# Editing an antibody Fv against a 4Fe-4S dicluster protein

The target is a 4Fe-4S dicluster domain-containing protein from Bacillota: MEKAKKFVYVSKKLCKGCGICIEFCPKKVFDWDAKGKSAAVRIEDCIGCGLCITYCPDFAIILDPDELPLIKKISGEE

Starting Fv (H: heavy, L: light, each numbered sequentially; target residues are unprefixed): VH: EVQLVESGGGLVQPGGSLRLSCAASGFTISSRYMSWVRQAPGKGLEWVSVINLGGITNYADSVKGRFTISRHNSKNTLYLQMNSLRAEDTAVYYCARQSYFLDVWGQGTTVTVSS VL: DIVMTQSPSFLSASVGDRVTITCRASQGVRDYLLAWYQQKPGKAPKLLIYAASDLQSGVPSRFSGSGSGTEFTLTISSLQPEDFATYYCQQLGLSFRITFGQGTKLEIK

A model of the two together, with the target as the first chain:
Amino acid sequence: MEKAKKFVYVSKKLCKGCGICIEFCPKKVFDWDAKGKSAAVRIEDCIGCGLCITYCPDFAIILDPDELPLIKKISGEE
Amino acid sequence: EVQLVESGGGLVQPGGSLRLSCAASGFTISSRYMSWVRQAPGKGLEWVSVINLGGITNYADSVKGRFTISRHNSKNTLYLQMNSLRAEDTAVYYCARQSYFLDVWGQGTTVTVSS
Amino acid sequence: DIVMTQSPSFLSASVGDRVTITCRASQGVRDYLLAWYQQKPGKAPKLLIYAASDLQSGVPSRFSGSGSGTEFTLTISSLQPEDFATYYCQQLGLSFRITFGQGTKLEIK
Repeated sequence: MEKAKKFVYVSKKLCKGCGICIEFCPKKVFDWDAKGKSAAVRIEDCIGCGLCITYCPDFAIILDPDELPLIKKISGEE
Repeated sequence: EVQLVESGGGLVQPGGSLRLSCAASGFTISSRYMSWVRQAPGKGLEWVSVINLGGITNYADSVKGRFTISRHNSKNTLYLQMNSLRAEDTAVYYCARQSYFLDVWGQGTTVTVSS
Repeated sequence: DIVMTQSPSFLSASVGDRVTITCRASQGVRDYLLAWYQQKPGKAPKLLIYAASDLQSGVPSRFSGSGSGTEFTLTISSLQPEDFATYYCQQLGLSFRITFGQGTKLEIK
């Protein structure tokens, strides 16, 4: 388990608001934002299990800051 | 420099077992998705298995229940335990670093399952 | 799983030709999850194009990718002798499962 990194990023451009990460995160890290998309609101509670990354149908979530440039490039947020 | 080096391939009889290893250097495997991909002689690529940074795994249906992907974080090494081997498992097995795609590949190790 | 079908399965062309390889998905694929690989005989595959159209570092500019939805193409604008290889498309599916196309073997006439 890689909990030493407390980094959670949700791409709002990729996220389509399915709610899977909100429902199934064992530590309730995610909640709805005002536009019906996922927001990482309790990052300090993340245990690094990777359920959210694996099951996001939009591939909108990363837990490794080293992947931030890639997700921003593919989402068009550069 | 990022490198992946597979080992542990060889000749094994049907029903036998074999464990493949993939030594990684230049990055930490526990921070990434890691995959095994195989290629039977003269055939195309077939994805086999993946493990994520938190240890969650997934498998192709053709190997589910027989193969187990794992890693040893302090050795920076990925493994594939292959049990109940069949002739159709004969292939070159590659380990690969995964994001949304497979950006780094090892050279492959050959597994031959034959009587 | 999504089935990826490449066409043609075999292609013979001359140096300098423009070559197009097509990958069709059995259902819609997000373009940022589509990649192309090149595999030369006796070697491991290597990533050529990611996110449908972005060239991996070190890939010559004669390679390009395009497409969306169910149809994607890989184009080589002017074929070179070193481009003799097999090309695979790949998509990333739910739960990080990967599916490859069956491959297109490109031979030089």

All structures and effects described here are computed, not measured, and real binding may differ.

## Round 1

Does H:G54Y/L:R30Y sacrifice binding strength relative to the starting design, the first template?

Prediction: Yes, strength drops, and the model cannot place the antibody reliably. H:G54 only brushes G48 and C49, while L:R30 salt-bridges D58 and hydrogen-bonds to the P57 backbone. Crowding or lost charge pairing could be responsible.

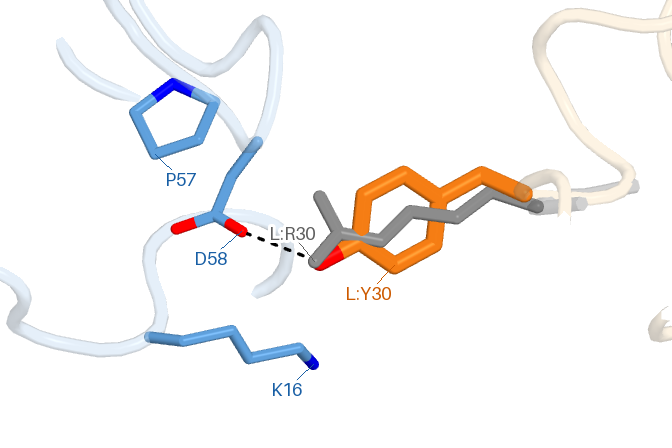
L:R30Y near K16, P57 and D58, with the old side chain gray, the new orange and the target blue. In every panel, a dashed line is a polar contact in that particular model; the text goes by what most predictions agree on, which may be fewer bonds.

## Round 2

Should H:R32D bind worse than the template?

Prediction: Yes, worse, with no dependable pose. H:R32 in CDR-H1 forms a salt bridge with E67, so aspartate probably turns attraction into repulsion.

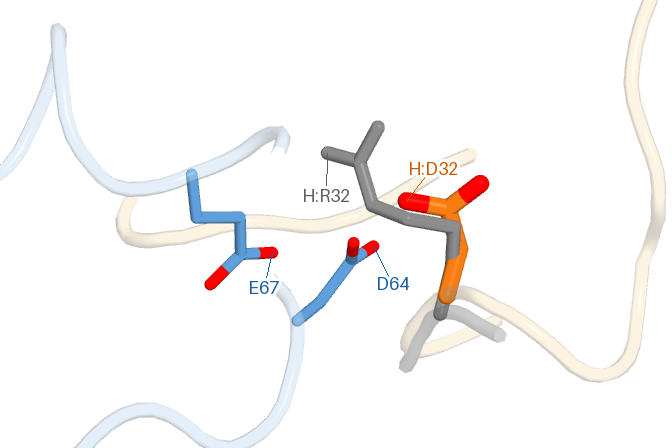
H:R32D near D64 and E67.

## Round 3

How should H:S30N/H:N52A rank against the template?

Prediction: About level, so the template stays. Neither residue at H:30 holds a lasting contact. Alanine in CDR-H2 gives up H:N52's hydrogen bonds to T54 and the G50 backbone, suggesting they are dispensable here.

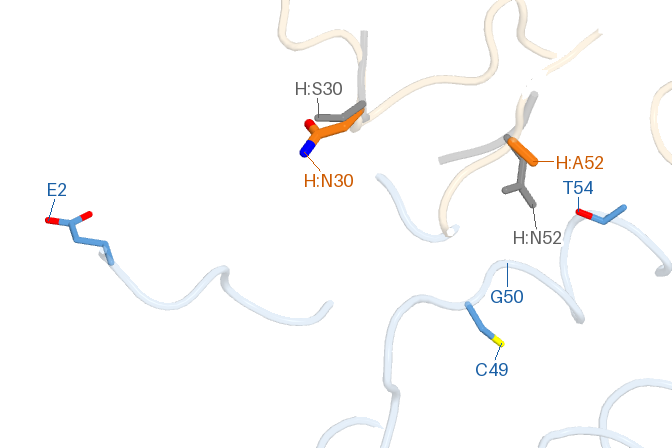
H:S30N/H:N52A with E2, C49, G50 and T54.

## Round 4

Does L:F96Y cost binding strength?

Prediction: No, strength improves, and this becomes the template. The CDR-L3 ring still lies against T54 and F59, while H:L53 takes over its contact with I53. Hydrogen bonds from H:Y33 and L:S95 to T54 disappear, so the contacts do not readily explain the gain.

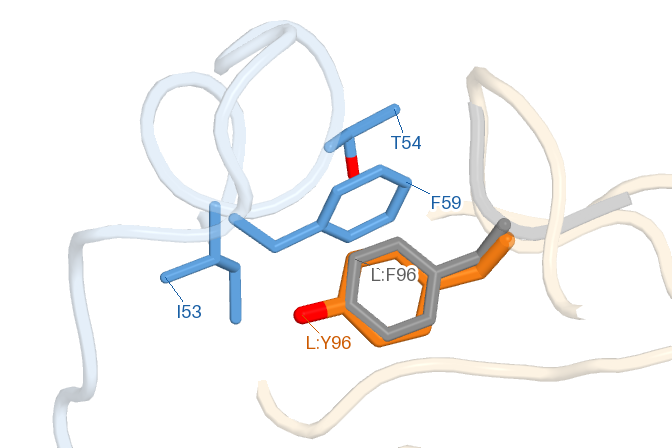
L:F96Y near I53, T54 and F59.

## Round 5

Would H:L53Q/L:S95H bind worse than the template?

Prediction: No, far better, and both edits carry forward. L:S95 only grazes T54, whereas histidine rests against the helical Y55, plausibly adding useful ring contact. Glutamine loosens H:L53's packing on I53 and L63, but H:N52 gains contact with I53 and L:Y50 with I74. Neither edit can be credited alone.

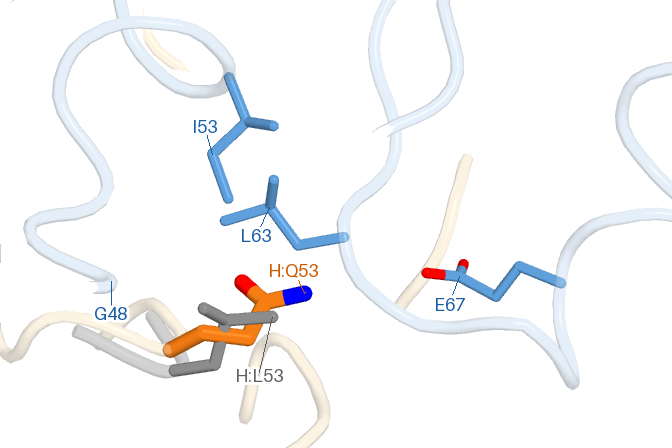
H:L53Q near G48, I53, L63 and E67.

## Round 6

Where does H:Q53D/L:D54T rank?

Prediction: Far below the template. H:Q53 lies near E67, where another acid may be unwelcome, and the H:R32 salt bridge to E67 disappears. In CDR-L2, threonine only skims K73, which L:D54 contacts closely and complements in charge.

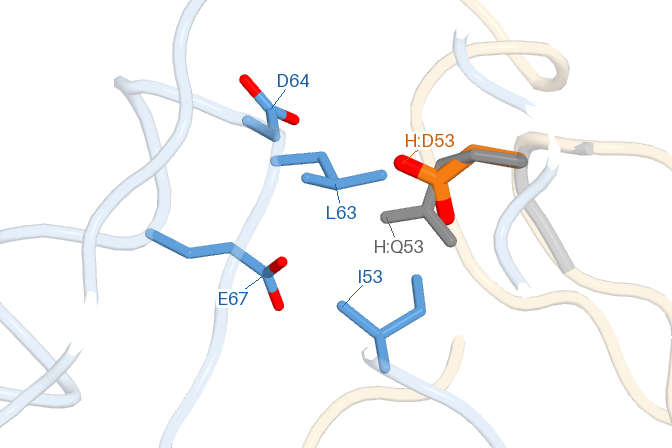
H:Q53D near I53, L63, D64 and E67.

## Round 7

Does H:N52Q/H:I56D give up binding strength?

Prediction: Yes, a great deal. The longer glutamine hydrogen-bonds to the C49 backbone instead of G50 and T54. Aspartate loses H:I56's snug fit against G50 and L51, a nonpolar surface that probably suits a charge poorly.

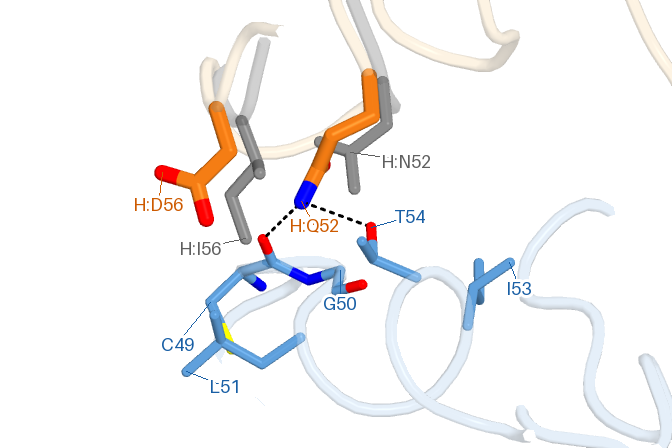
H:N52Q/H:I56D with C49, G50, L51, I53 and T54.

## Round 8

Should H:N52Y bind less well than the template?

Prediction: Yes, less well. Tyrosine spreads over C49, G50, I53 and L63 but loses asparagine's hydrogen bonds. Since alanine is tolerated in round 3, bulk seems the likelier problem.

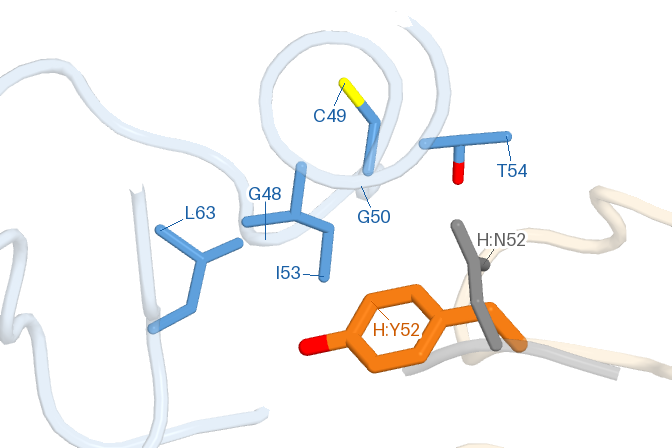
H:N52Y near G48, C49, G50, I53, T54 and L63.

## Round 9

How does H:Q53E/H:Y100D compare with the template?

Prediction: Far below it, with placement uncertain. H:Y100 in CDR-H3 nestles against F59, I71 and I74 and hydrogen-bonds to the F59 backbone. Aspartate likely suits that hydrophobic patch badly, and glutamate at H:53 again puts an acid near E67.

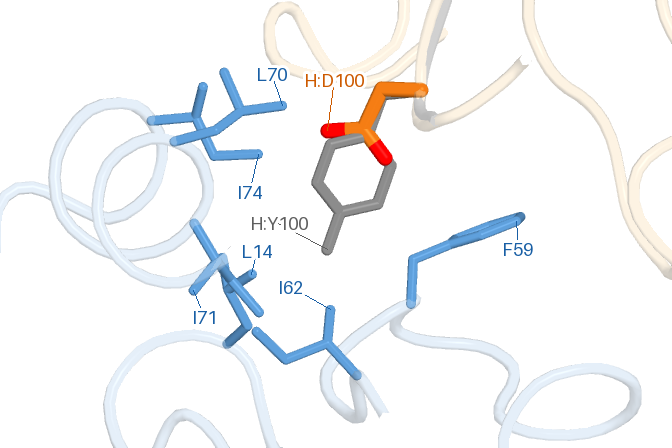
H:Y100D overlaid on the template's pose, with L14, F59, I62, L70, I71 and I74.

## Round 10

Does H:N52F/L:L92Y sacrifice binding strength?

Prediction: Yes, heavily, and no reliable pose emerges. Phenylalanine cannot make H:N52's side-chain hydrogen bonds, and tyrosine enlarges the leucine resting on F59. Either ring may crowd its site.

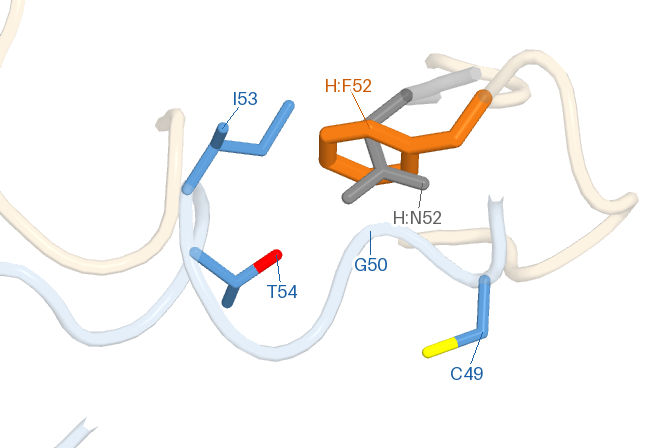
H:N52F near C49, G50, I53 and T54.

## Round 11

Would H:Y100Q/H:F101Y bind worse than the template?

Prediction: Yes, far worse, with no trustworthy placement. Glutamine removes the ring lying on F59, and tyrosine adds a hydroxyl where H:F101 meets L70. Both add polarity against a surface that appears to prefer hydrophobic partners.

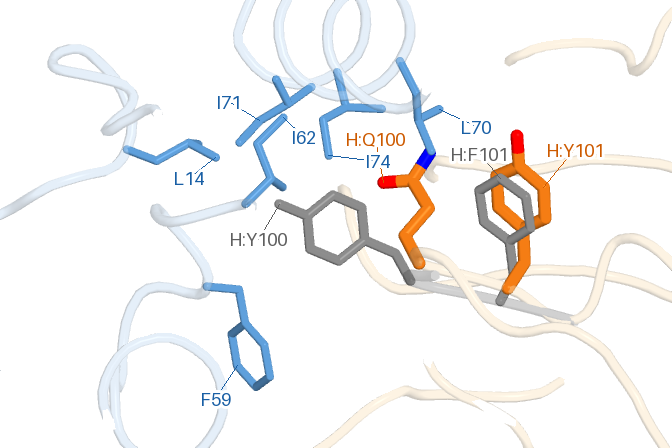
H:Y100Q/H:F101Y overlaid on the template's pose, with L14, F59, I62, L70, I71 and I74.

## Round 12

How should H:S31K/H:Y100G be ranked?

Prediction: Far below the template, with the pose unresolved. Lysine could complement D64, but it replaces a serine already hydrogen-bonded there. Glycine removes the whole side chain facing F59, I71 and I74, probably leaving a gap.

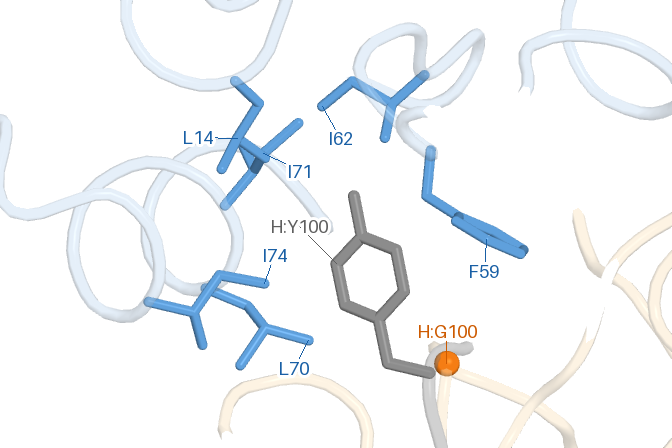
H:Y100G overlaid on the template's pose, with L14, F59, I62, L70, I71 and I74.

## Round 13

Is binding strength lost with H:S99D/H:Y100F?

Prediction: Yes, sharply, and the model settles on no pose. Phenylalanine keeps the ring but lacks the hydroxyl that likely bonds to the F59 backbone. H:S99 lightly touches E67 and L70, so aspartate may be repelled. The two effects cannot be separated.

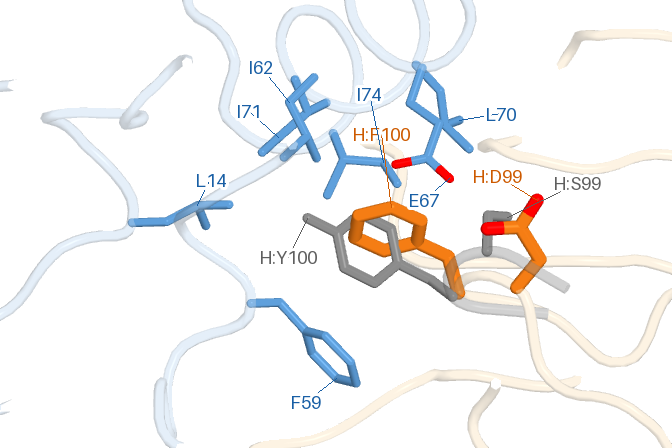
H:S99D/H:Y100F with L14, F59, I62, E67, L70, I71 and I74.

## Round 14

Should H:R32F/H:F101M bind worse than the template?

Prediction: Yes, far worse. Methionine still meets L70, but phenylalanine at H:32 finds no stable partner, and H:Y33 loses its bond to the T54 backbone. As in round 2, losing the E67 salt bridge is a plausible cause.

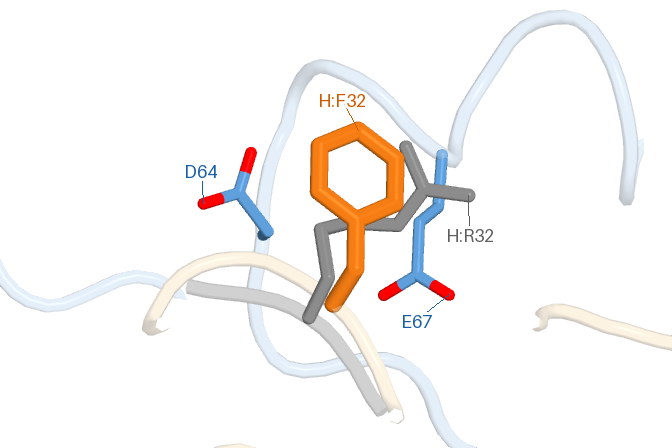
H:R32F near D64 and E67.

## Round 15

Where does H:Y33F/L:G93K rank?

Prediction: Above the template, which it replaces. Phenylalanine stays against I53 while giving up tyrosine's hydrogen bonds to the I53 and T54 backbones. Lysine, like glycine, only brushes F59. Elsewhere, H:R32 switches its salt bridge from E67 to D64, H:Q53 settles against I53 and H:Y100 reaches L70. This repacking may explain the gain, though neither edit is isolated.

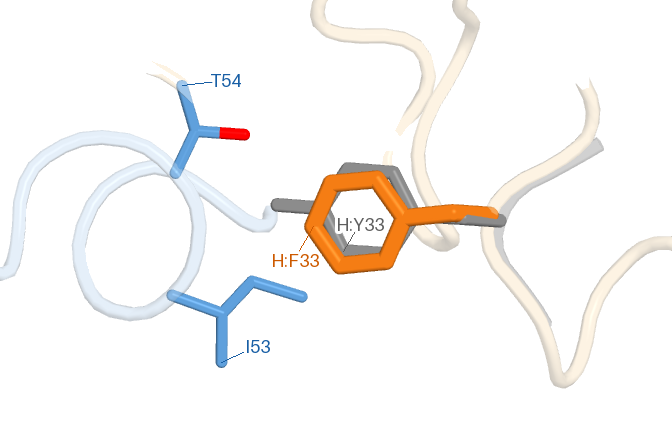
H:Y33F near I53 and T54.

## Round 16

Does L:R30G/L:K93P cost binding strength?

Prediction: Yes, severely, leaving the pose in doubt. As in round 1, CDR-L1 loses the arginine that engages P57 and D58. L:K93 has little target contact, but proline could distort CDR-L3.

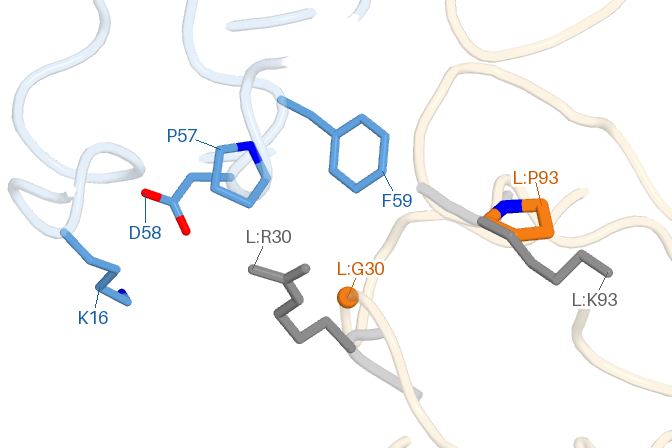
L:R30G/L:K93P with K16, P57, D58 and F59.

## Round 17

Would H:Y100L/L:K93F bind worse than the template?

Prediction: Yes, worse. Leucine keeps contact with F59 and I74 but loses L70 and the F59 backbone hydrogen bond, suggesting that hydrophobicity alone falls short. Phenylalanine at L:93, like lysine, only grazes F59.

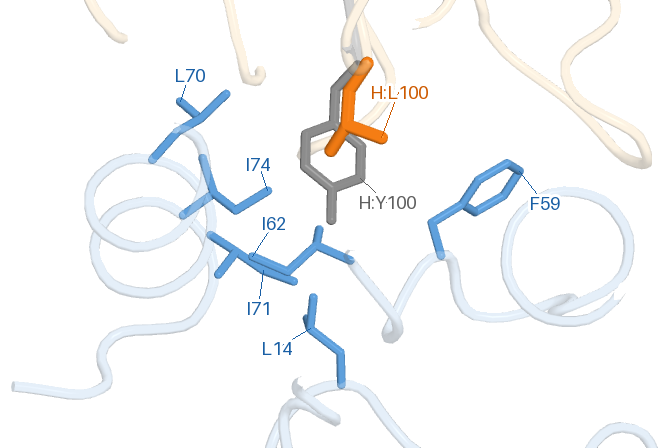
H:Y100L near L14, F59, I62, L70, I71 and I74.

## Round 18

How should H:N52M/L:Y96H rank against the template?

Prediction: Far below it. Methionine touches T54 but loses asparagine's hydrogen bonds and its fit against G50 and I53. Histidine trades tyrosine's packing on I53 for a bond to that residue's backbone, which apparently does not compensate.

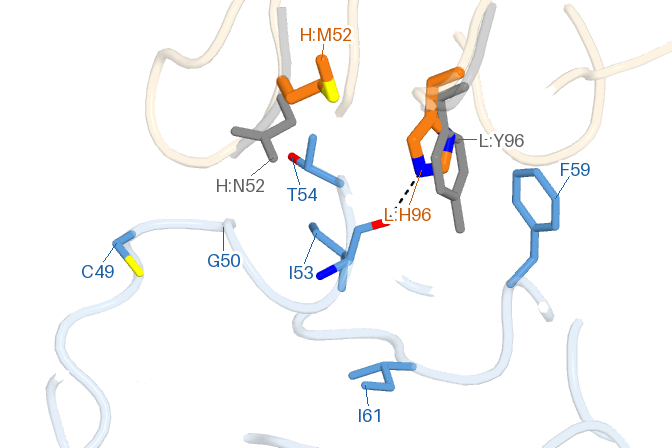
H:N52M/L:Y96H with C49, G50, I53, T54, F59 and I61.

## The best design

The round 15 design carries H:Y33F/H:L53Q/L:G93K/L:S95H/L:F96Y. It has a confidently modelled interface and is predicted to bind far better than the start.

Final sequence: VH: EVQLVESGGGLVQPGGSLRLSCAASGFTISSRFMSWVRQAPGKGLEWVSVINQGGITNYADSVKGRFTISRHNSKNTLYLQMNSLRAEDTAVYYCARQSYFLDVWGQGTTVTVSS VL: DIVMTQSPSFLSASVGDRVTITCRASQGVRDYLLAWYQQKPGKAPKLLIYAASDLQSGVPSRFSGSGSGTEFTLTISSLQPEDFATYYCQQLKLHYRITFGQGTKLEIK

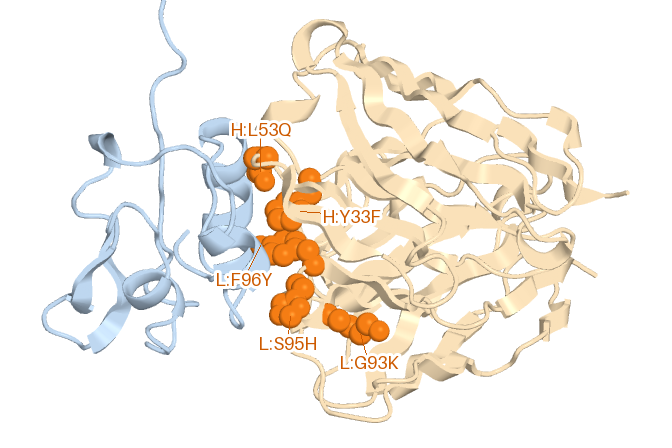
The final complex, target pale blue and binder pale orange, with side chains that differ from the start as orange spheres.

## What this target wants

The predictions favor hydrophobic and aromatic cover over F59, L70 and I74, supplied by H:Y100, H:F101, L:Y32, L:L33, L:Y50 and L:L92. Tyrosine at H:100 also bonds to the F59 backbone, and every variant replacing it ranks lower, though each carries a second edit.

Along L51 to Y55, they favor nonpolar H:I56, rings at H:33, L:95 and L:96, and a compact residue such as asparagine at H:52. Around the edges, they favor arginines at H:32 for D64 or E67 and at L:30 for D58.

The changes to avoid, by these predictions, are removing those arginines, enlarging H:52, and placing acids near E67 or against the hydrophobic patches.